Nanobody substitutions against yeast proteasome subunit beta type-1

The target is proteasome subunit beta type-1 from Saccharomyces cerevisiae.

Target sequence: TSIMAVTFKDGVILGADSRTTTGAYIANRVTDKLTRVHDKIWCCRSGSAADTQAIADIVQYHLELYTSQYGTPSTETAASVFKELCYENKDNLTAGIIVAGYDDKNKGEVYTIPLGGSVHKLPYAIAGSGSTFIYGYCDKNFRENMSKEETVDFIKHSLSQAIKWDGSSGGVIRMVVLTAAGVERLIFYPDEYEQL

Starting nanobody, numbered sequentially along its chain: EVQLVESGGGLVQPGGSLRLSCAASGFTLRRYDMGWFRQAPGQEREFVALILGILDVTDYSDSAKGRFTISRDNAKNTVYLQMNSLKPEDTGVYFCAAESLLRRGPPGEDFQYWGQGTQVTVSS

Computed backbone of the complex, before any changes:
Amino acid sequence: TSIMAVTFKDGVILGADSRTTTGAYIANRVTDKLTRVHDKIWCCRSGSAADTQAIADIVQYHLELYTSQYGTPSTETAASVFKELCYENKDNLTAGIIVAGYDDKNKGEVYTIPLGGSVHKLPYAIAGSGSTFIYGYCDKNFRENMSKEETVDFIKHSLSQAIKWDGSSGGVIRMVVLTAAGVERLIFYPDEYEQL
Amino acid sequence: EVQLVESGGGLVQPGGSLRLSCAASGFTLRRYDMGWFRQAPGQEREFVALILGILDVTDYSDSAKGRFTISRDNAKNTVYLQMNSLKPEDTGVYFCAAESLLRRGPPGEDFQYWGQGTQVTVSS
């Protein structure tokens, strides 16, 4: 699995590969690892597909109930719910999660929750087995306040390299763009990203 | 072993107040969503109030809103239901229930753990 989220000038973009493996076996070539928990609060899922899907469903329920009483949750509030679930249940979970969201007050934000259930706010985050191959590239090439196009290109190049070198990553590159204008889904196929 | 023990029920006149307590043992309260339900004779058990283990978000049935308040004291491992402006329609057995944070969905009869209940009678 190769996942990332990147803040940029107009918000935040989440990106992921689409490969799910059981050992060496490719169980799914078109997995959607980008999961909505609120209108403009999404997560990237790595680790156990079952564990991370259950966590996202529980977070979505909590945020729906929160919204009915208090209005739209902040990205930080959502990250806190993910963190409590991951931390309190870490012995029974294999979950590495990146939380990304947009609101007009705080703009785009990224929180990463590695195994063990700590939480870290970052300008961008990378995770999953494929992330080990792209730390250097991301450190060199990330800039604050990039344009949407620059950010899409940054994620595409990063995930293309992670997919190339990580046997557990592959398939299509999926992205979700969160801005004031709304939510946009993007997809990139090997024919495009392999030529980078 | 998980146990839930309700107390504080009794007979009260309409317009009166009661405070129910639910003492939990065998688990840490903040690892669970906690709820109150009630059952009148010949009726199905109905949702009254919920407090989530995370963010202390609360929810109430339409009949409880504005009159009842759910709260918790993590130090005492106890959940409370403050019931004000009681009506004869509030008469029934009140049950405390607990559901793990890893369980999902709305409140319902599928909670993992239930107390034995405490009787509340509101009569003039």
């Amino acid at each position: 699995t190769s996942i990332m989220a990147v803040t940029f000038k107009d918000g935040v973009i989440l990106g992921a590969d689409s490969r799910t493996t059981t050992g060496a076996y490719i169980a799914n070539r078109v997995t959607d690892k980008l999961t909505r928990v609120h209108d403009k609060i999404w997560c990237c899922r790595s680790g156990s597909a079952a564990d991370t899907q259950a966590i996202a469903d529980i977070v979505q329920y909590h945020l729906e109930l929160y919204t009915s009483q208090y209005g739209t949750p902040s990205t930080e509030t959502a990250a806190s719910v993910f963190k409590e679930l991951c931390y309190e249940n870490k012995d029974n979970l294999t979950a590495g999660i990146i939380v990304a969201g947009y609101d007009d007050k705080n703009k785009g934000e990224v929180y990463t929750i590695p195994l063990g259930g700590s939480v870290h706010k970052l300008p961008y985050a990378i995770a999953g087995s494929g992330s080990t191959f792209i730390y250097g590239y991301c450190d060199k090439n990330f800039r604050e306040n990039m344009s949407k196009e620059e950010t899409v290109d940054f994620i595409k190049h990063s995930l293309s390299q992670a997919i190339k070198w990580d046997g557990s990553s592959g398939g299509v590159i999926r992205m979700v763009v969160l801005t004031a204008a709304g939510v946009e889904r993007l997809i990139f196929y090997p024919d495009e990203y392999e030529q980078l | 072993e998980v146990q839930l023990v309700e107390s504080g029920g009794g007979l009260v006149q309409p317009g009166g107040s009661l405070r129910l307590s639910c003492a939990a043992s065998g688990f840490t309260l903040r690892r669970y969503d906690m709820g109150w339900f009630r059952q009148a004779p010949g009726q199905e058990r109905e949702f009254v109030a919920l407090i989530l283990g995370i963010l202390d978000v609360t929810d109430y049935s339409d009949s409880a809103k504005g009159r009842f308040t759910i709260s918790r004291d993590n130090a005492k491992n106890t959940v409370y239901l403050q019931m004000n402006s009681l009506k004869p329609e509030d008469t029934g057995v009140y049950f405390c229930a607990a559901e793990s944070l890893l369980r999902r969905g709305p409140p319902g009869e599928d909670f993992q753990y239930w107390g034995q209940g405490t009787q509340v009678t509101v009569s003039s």

All structures, and all verdicts on whether binding rises, falls or holds, come from computation rather than measurement.

Problem 1. Binder V57 rests against target L65 and Y66, and binder L102 against target N89, while binder R104 and G105 graze target I58 and Y61, respectively. What does V57H/L102V/R104N/G105L do?

Solution. Predicted binding is greatly reduced. The binder cannot be placed reliably, and no single substitution can be blamed. The starting design stays.

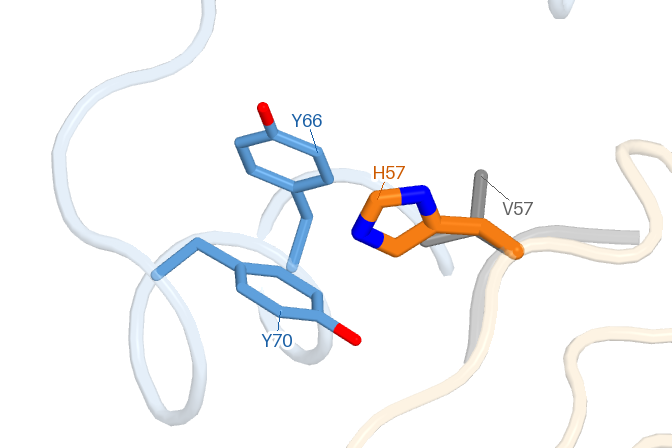
V57H near target Y66 and Y70, with the binders superimposed, the old side chain gray, the new one orange and target residues blue. These views use one predicted model apiece and draw its polar contacts as dashes; the discussion ignores those that don't recur across predictions.

Problem 2. Binder R104 only brushes target I58. How does R104M fare?

Solution. It is predicted to be harmless, but is not kept. Methionine lies against target D57 and I58, and binder V57 reaches target Y70, without evident benefit.

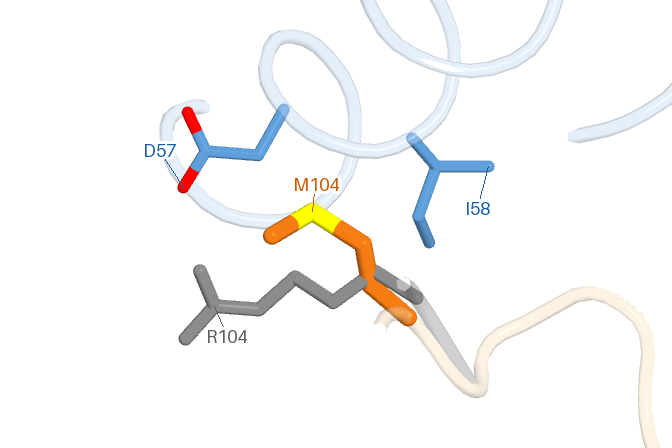
R104M with target D57 and I58.

Problem 3. Binder L101 makes glancing contact with target I58 and L85. What follows from L101Y?

Solution. Predicted binding is essentially unchanged, so leucine stays. Tyrosine settles on target L85. Binder R30 gains a salt bridge to target E84, binder R31 a hydrogen bond to the target's E88 backbone, and binder V57 contact with target Y70. Extra contacts alone do not guarantee improvement.

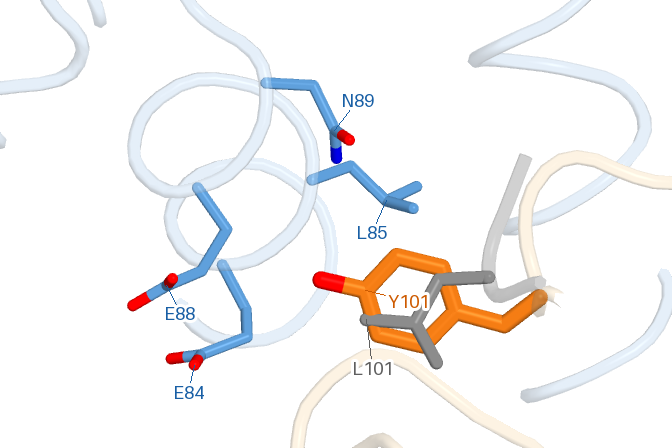
L101Y with target E84, L85, E88 and N89.

Problem 4. Binder G105 just reaches target Y61. What is the effect of G105Y?

Solution. It is predicted to destabilize the complex and is dropped. The ring meets target I58 and Y61. At target E88, binder R30 gains contact, but binder R31 trades its salt bridge for a hydrogen bond to the backbone. That trade, or losing glycine's flexibility, may outweigh the added packing.

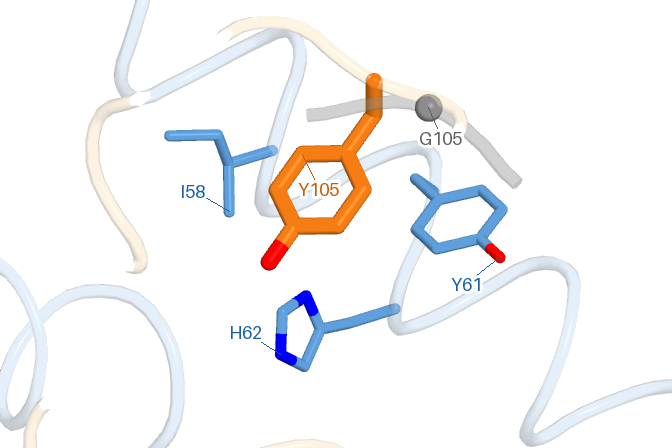
G105Y with target I58, Y61 and H62.

Problem 5. Binder R103 lightly touches target I58. What happens with R103F?

Solution. The predicted effect is negative, and arginine stays. Phenylalanine finds nonpolar partners in target A54 and L93, so the contacts do not explain the decline.

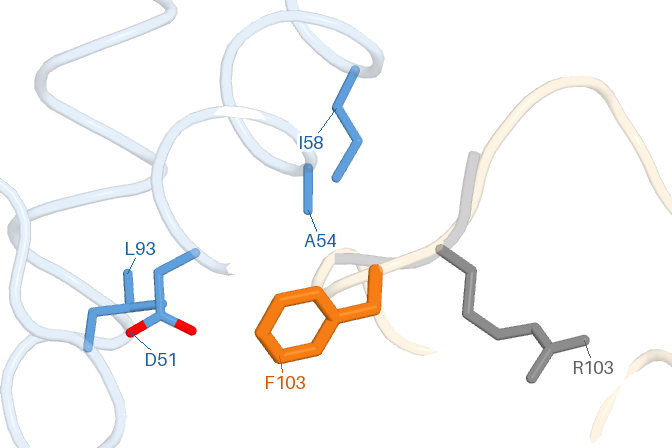
R103F with target D51, A54, I58 and L93.

Problem 6. Binder L101 skims target I58 and L85. How does L101I compare?

Solution. It is predicted to be helpful, giving the best design so far. Isoleucine sits against target L85, binder R103 closes on target I58, and binder R104 forms a salt bridge with target D51. Since tyrosine also reached L85 without benefit, isoleucine's branching near the backbone may help by positioning this loop, CDR3.

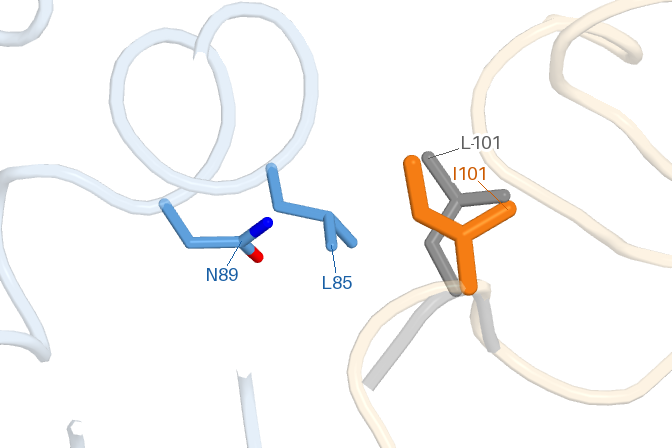
L101I with target L85 and N89.

Problem 7. Binder R104 now pairs its charge with target D51. What does R104Y do?

Solution. It is predicted to be very harmful and is set aside. No dependable bound arrangement emerges. Tyrosine cannot form the salt bridge, which may matter in this particular version of the binder.

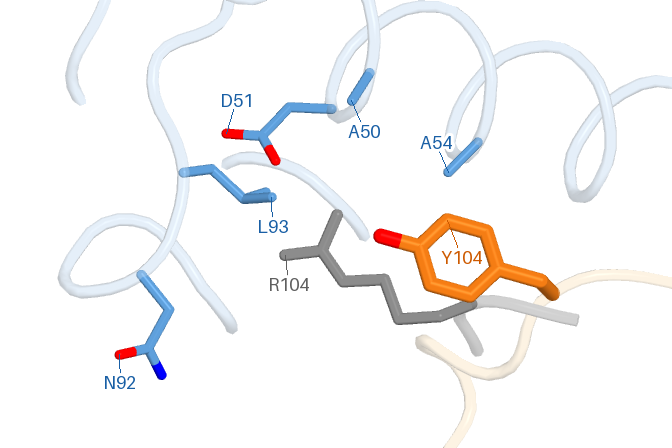
R104Y with target A50, D51, A54, N92 and L93.

Problem 8. Binder V57, in the CDR2 loop, leans on target L65 and Y66. What comes of V57P?

Solution. Predicted binding is improved, and V57P joins L101I. Proline keeps both partners and adds target H62, which also hydrogen-bonds to the backbone of binder I54. Binder L55 leaves target T77 and V81. Proline's rigid, nonpolar ring may hold the loop in a shape that suits this helical surface.

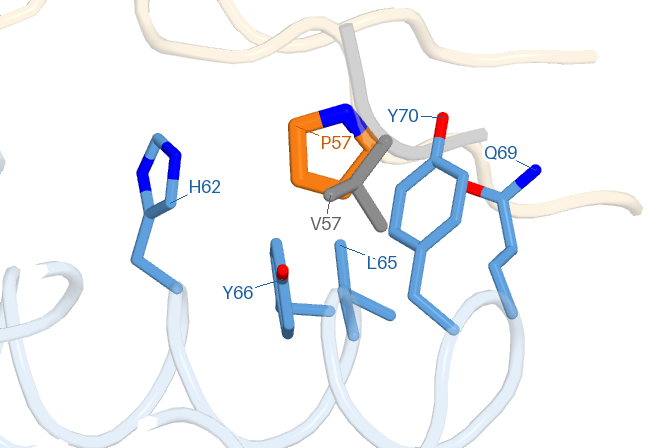
V57P with target H62, L65, Y66, Q69 and Y70.

Problem 9. Binder G53 and F111 lack steady target contacts, binder D56 grazes target Q69 and Y70, and binder R104 has its salt bridge to target D51. How does G53A/D56G/R104Y/F111Y fare?

Solution. The set is predicted to stabilize the complex and is carried forward. Binder Y104 hydrogen-bonds to target D51 and rests on target A54, while the other new residues gain no partners. Binder R30 forms a salt bridge with target E88, though binder I54 and P57 lose target H62. The contrast with step 7 suggests that tyrosine's effect depends on its companions or on the earlier V57P.

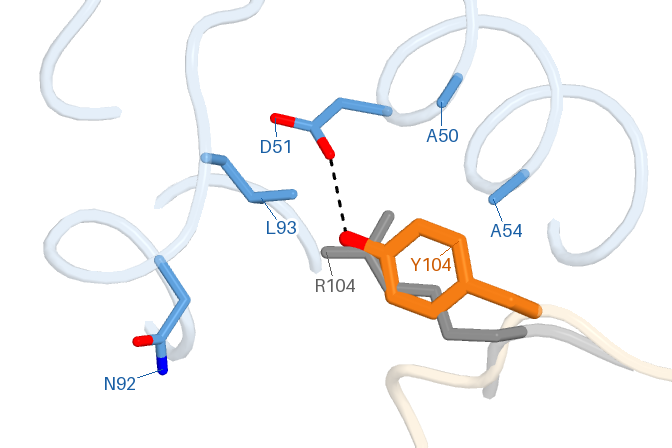
R104Y with target A50, D51, A54, N92 and L93.

Problem 10. Binder R30 pairs with target E88, while binder L29, P106 and G108 have no lasting target partners. What follows from L29V/R30S/P106R/G108A?

Solution. Predicted binding is reduced, so the set is discarded. Binder R106 grazes target Y61, binder I101 gains target E88, and binder Y104 gains target D57 and Y61 but loses its hydrogen bond to D51. The salt bridge from binder position 30 disappears, and binder L102 and R103 leave target L93 and I58, respectively. These losses may outweigh the gains.

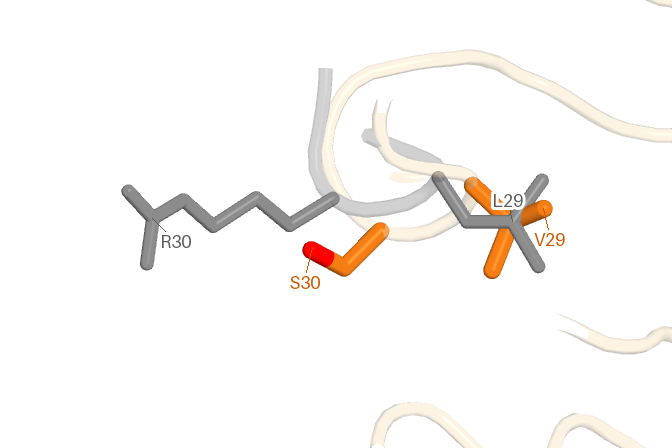
R30S and L29V with the binders superimposed and no target residue close enough to draw.

Problem 11. Binder D110 makes no consistent contact with the target. What does D110V do?

Solution. It is predicted to be harmful and is not adopted here. Valine finds no partner either, while binder R30 loses its salt bridge to target E88 and binder R103 leaves target I58. The effect is probably indirect, perhaps through loop shape.

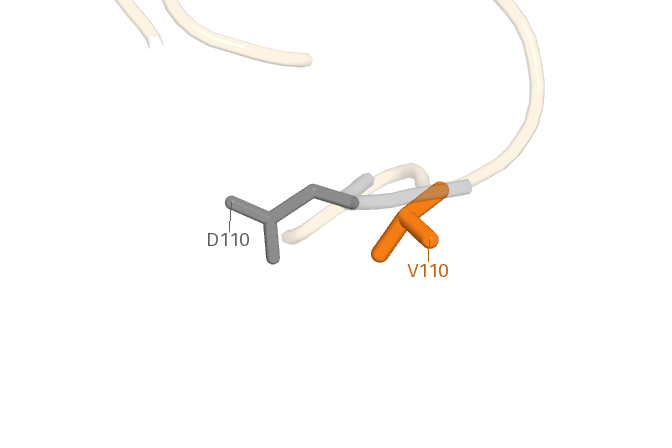
D110V, with no target residue close enough to draw.

Problem 12. Binder D33 brushes target H62, while binder G108, D110 and Q112 have no steady hold on the target. What happens with D33N/G108P/D110V/Q112A?

Solution. The predicted effect is positive, making this the best design so far. None of the new residues touches the target steadily. Binder I54 regains its packing and backbone hydrogen bond with target H62. Binder Y104 gains target I58 and loses its bond to target D51, while binder L102 and R103 leave target L93 and I58, respectively. The loops may settle differently, accommodating D110V, but no substitution can be credited individually.

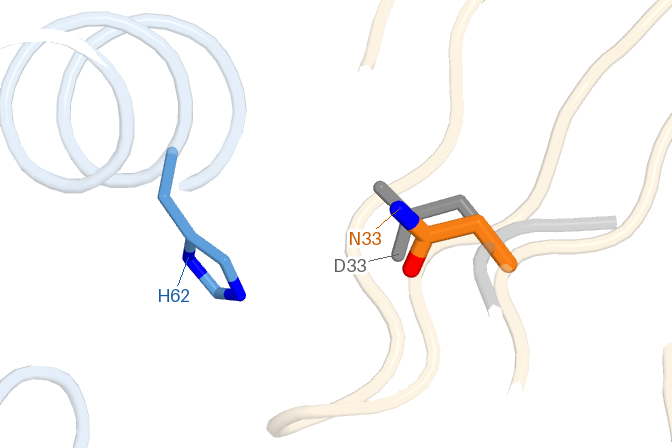
D33N with target H62.

Problem 13. Binder P106 now skims target Y61. How does P106R compare?

Solution. Predicted binding is about the same, and proline stays. Arginine has no steady partner, although binder R31 gains packing on target E88 and a hydrogen bond to its backbone, and binder L102 reaches target I58. Position 106 seems to contribute little directly.

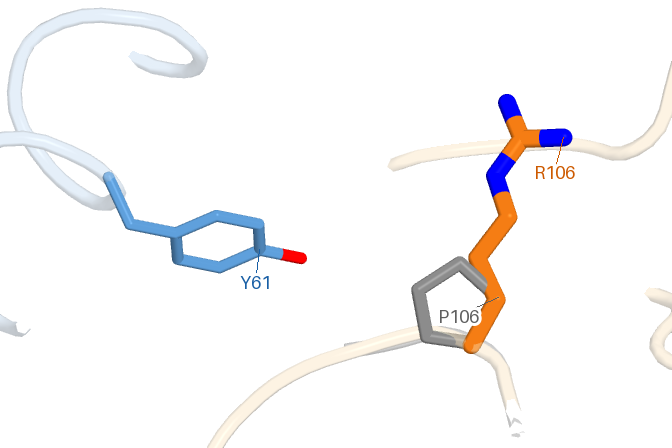
P106R with target Y61.

Problem 14. Binder Y104 lies against target I58 and Y61. What is the effect of Y104L?

Solution. This substitution is predicted to destabilize the complex, so tyrosine stays. Leucine keeps both partners, but binder L52 loses target Y61. In this background, a broad aromatic ring may support the packing around Y61 better than a smaller, branched chain.

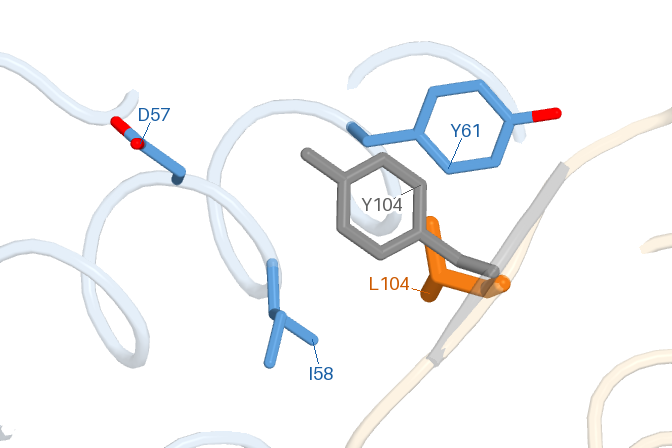
Y104L with target D57, I58 and Y61.

Problem 15. Binder R30 lightly touches target E88, binder G56 grazes target Q69 and Y70, binder Y104 rests on target I58 and Y61, and binder V110 has no steady partner. What does R30S/G56D/Y104R/V110D do?

Solution. The predicted effect is strongly negative, and the set is dropped. Binder R104 and D56 keep their predecessors' contacts, while S30 and D110 have no lasting ones. Binder D59 gains a hydrogen bond to target Y61, but binder I54 loses its packing and backbone bond with target H62. That loss may contribute, though step 9 tolerated it, so the contacts do not fully explain the decline.

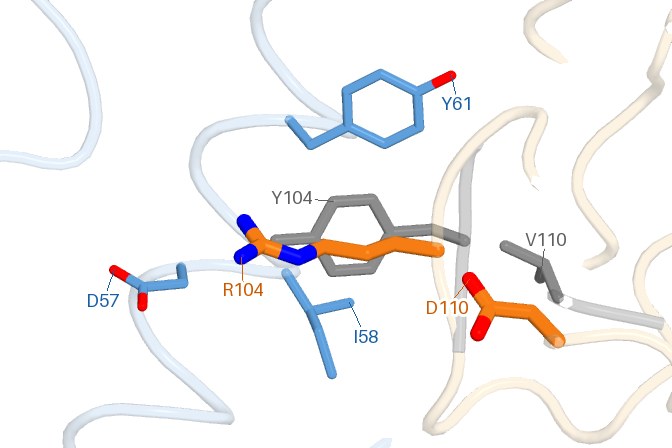
Y104R and V110D with target D57, I58 and Y61.

Problem 16. Binder L52 sits against target Y61, H62 and L65, binder P57 against target H62, L65 and Y66, and binder D59 against target L65. Binder G105 brushes target Y61. How does L52K/P57Q/D59F/G105V fare?

Solution. Predicted binding is sharply reduced, and the set is not kept. The binder's placement is too uncertain to assign contacts. Putting charged lysine and polar glutamine on a largely nonpolar patch is a plausible cause, but neither is tested alone.

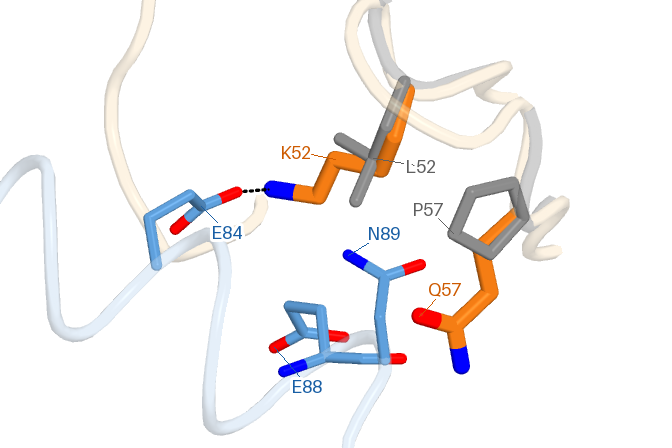
P57Q and L52K with target E84, E88 and N89, the binders superimposed.

The best design overall comes from step 12, with predicted binding greatly improved over the start. It carries D33N/G53A/D56G/V57P/L101I/R104Y/G108P/D110V/F111Y/Q112A, and its interface is modelled with confidence.

Final sequence: EVQLVESGGGLVQPGGSLRLSCAASGFTLRRYNMGWFRQAPGQEREFVALILAILGPTDYSDSAKGRFTISRDNAKNTVYLQMNSLKPEDTGVYFCAAESILRYGPPPEVYAYWGQGTQVTVSS

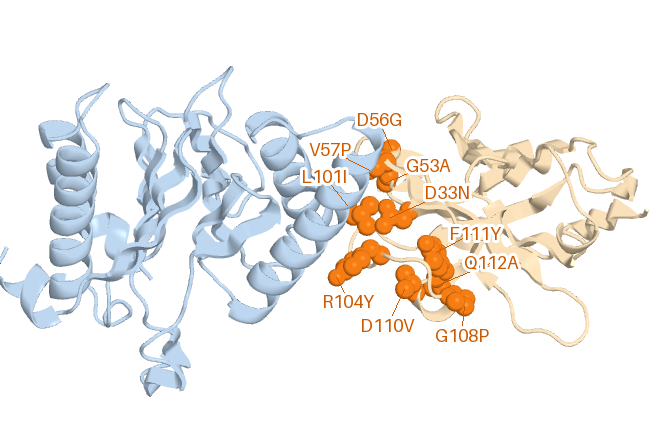
The final complex, with the target pale blue, the binder pale orange and side chains that differ from the start as orange spheres.

The predictions favor a mostly nonpolar grip on this target's helices. In CDR2, binder L52, L55 and P57 together cover target Y61, H62, L65 and Y66, with proline preferred over valine at 57. Binder I54 spans target H62, V81, E84 and L85, and binder D59 adjoins target L65. Hydrogen bonds join binder T58 to target Q69 and the binder's I54 backbone to target H62.

In CDR3, the predictions favor isoleucine at binder position 101, against target L85 and E88, with binder L102 beside target N89. They prefer tyrosine to leucine at binder position 104, against target I58 and Y61, although tyrosine depends on the surrounding substitutions. They disfavor phenylalanine at binder position 103, tyrosine at 105 and, less certainly, charged or polar replacements at 52 and 57. Residues without direct contacts, such as the binder's residue 110, also affect predicted binding and are best judged in combination.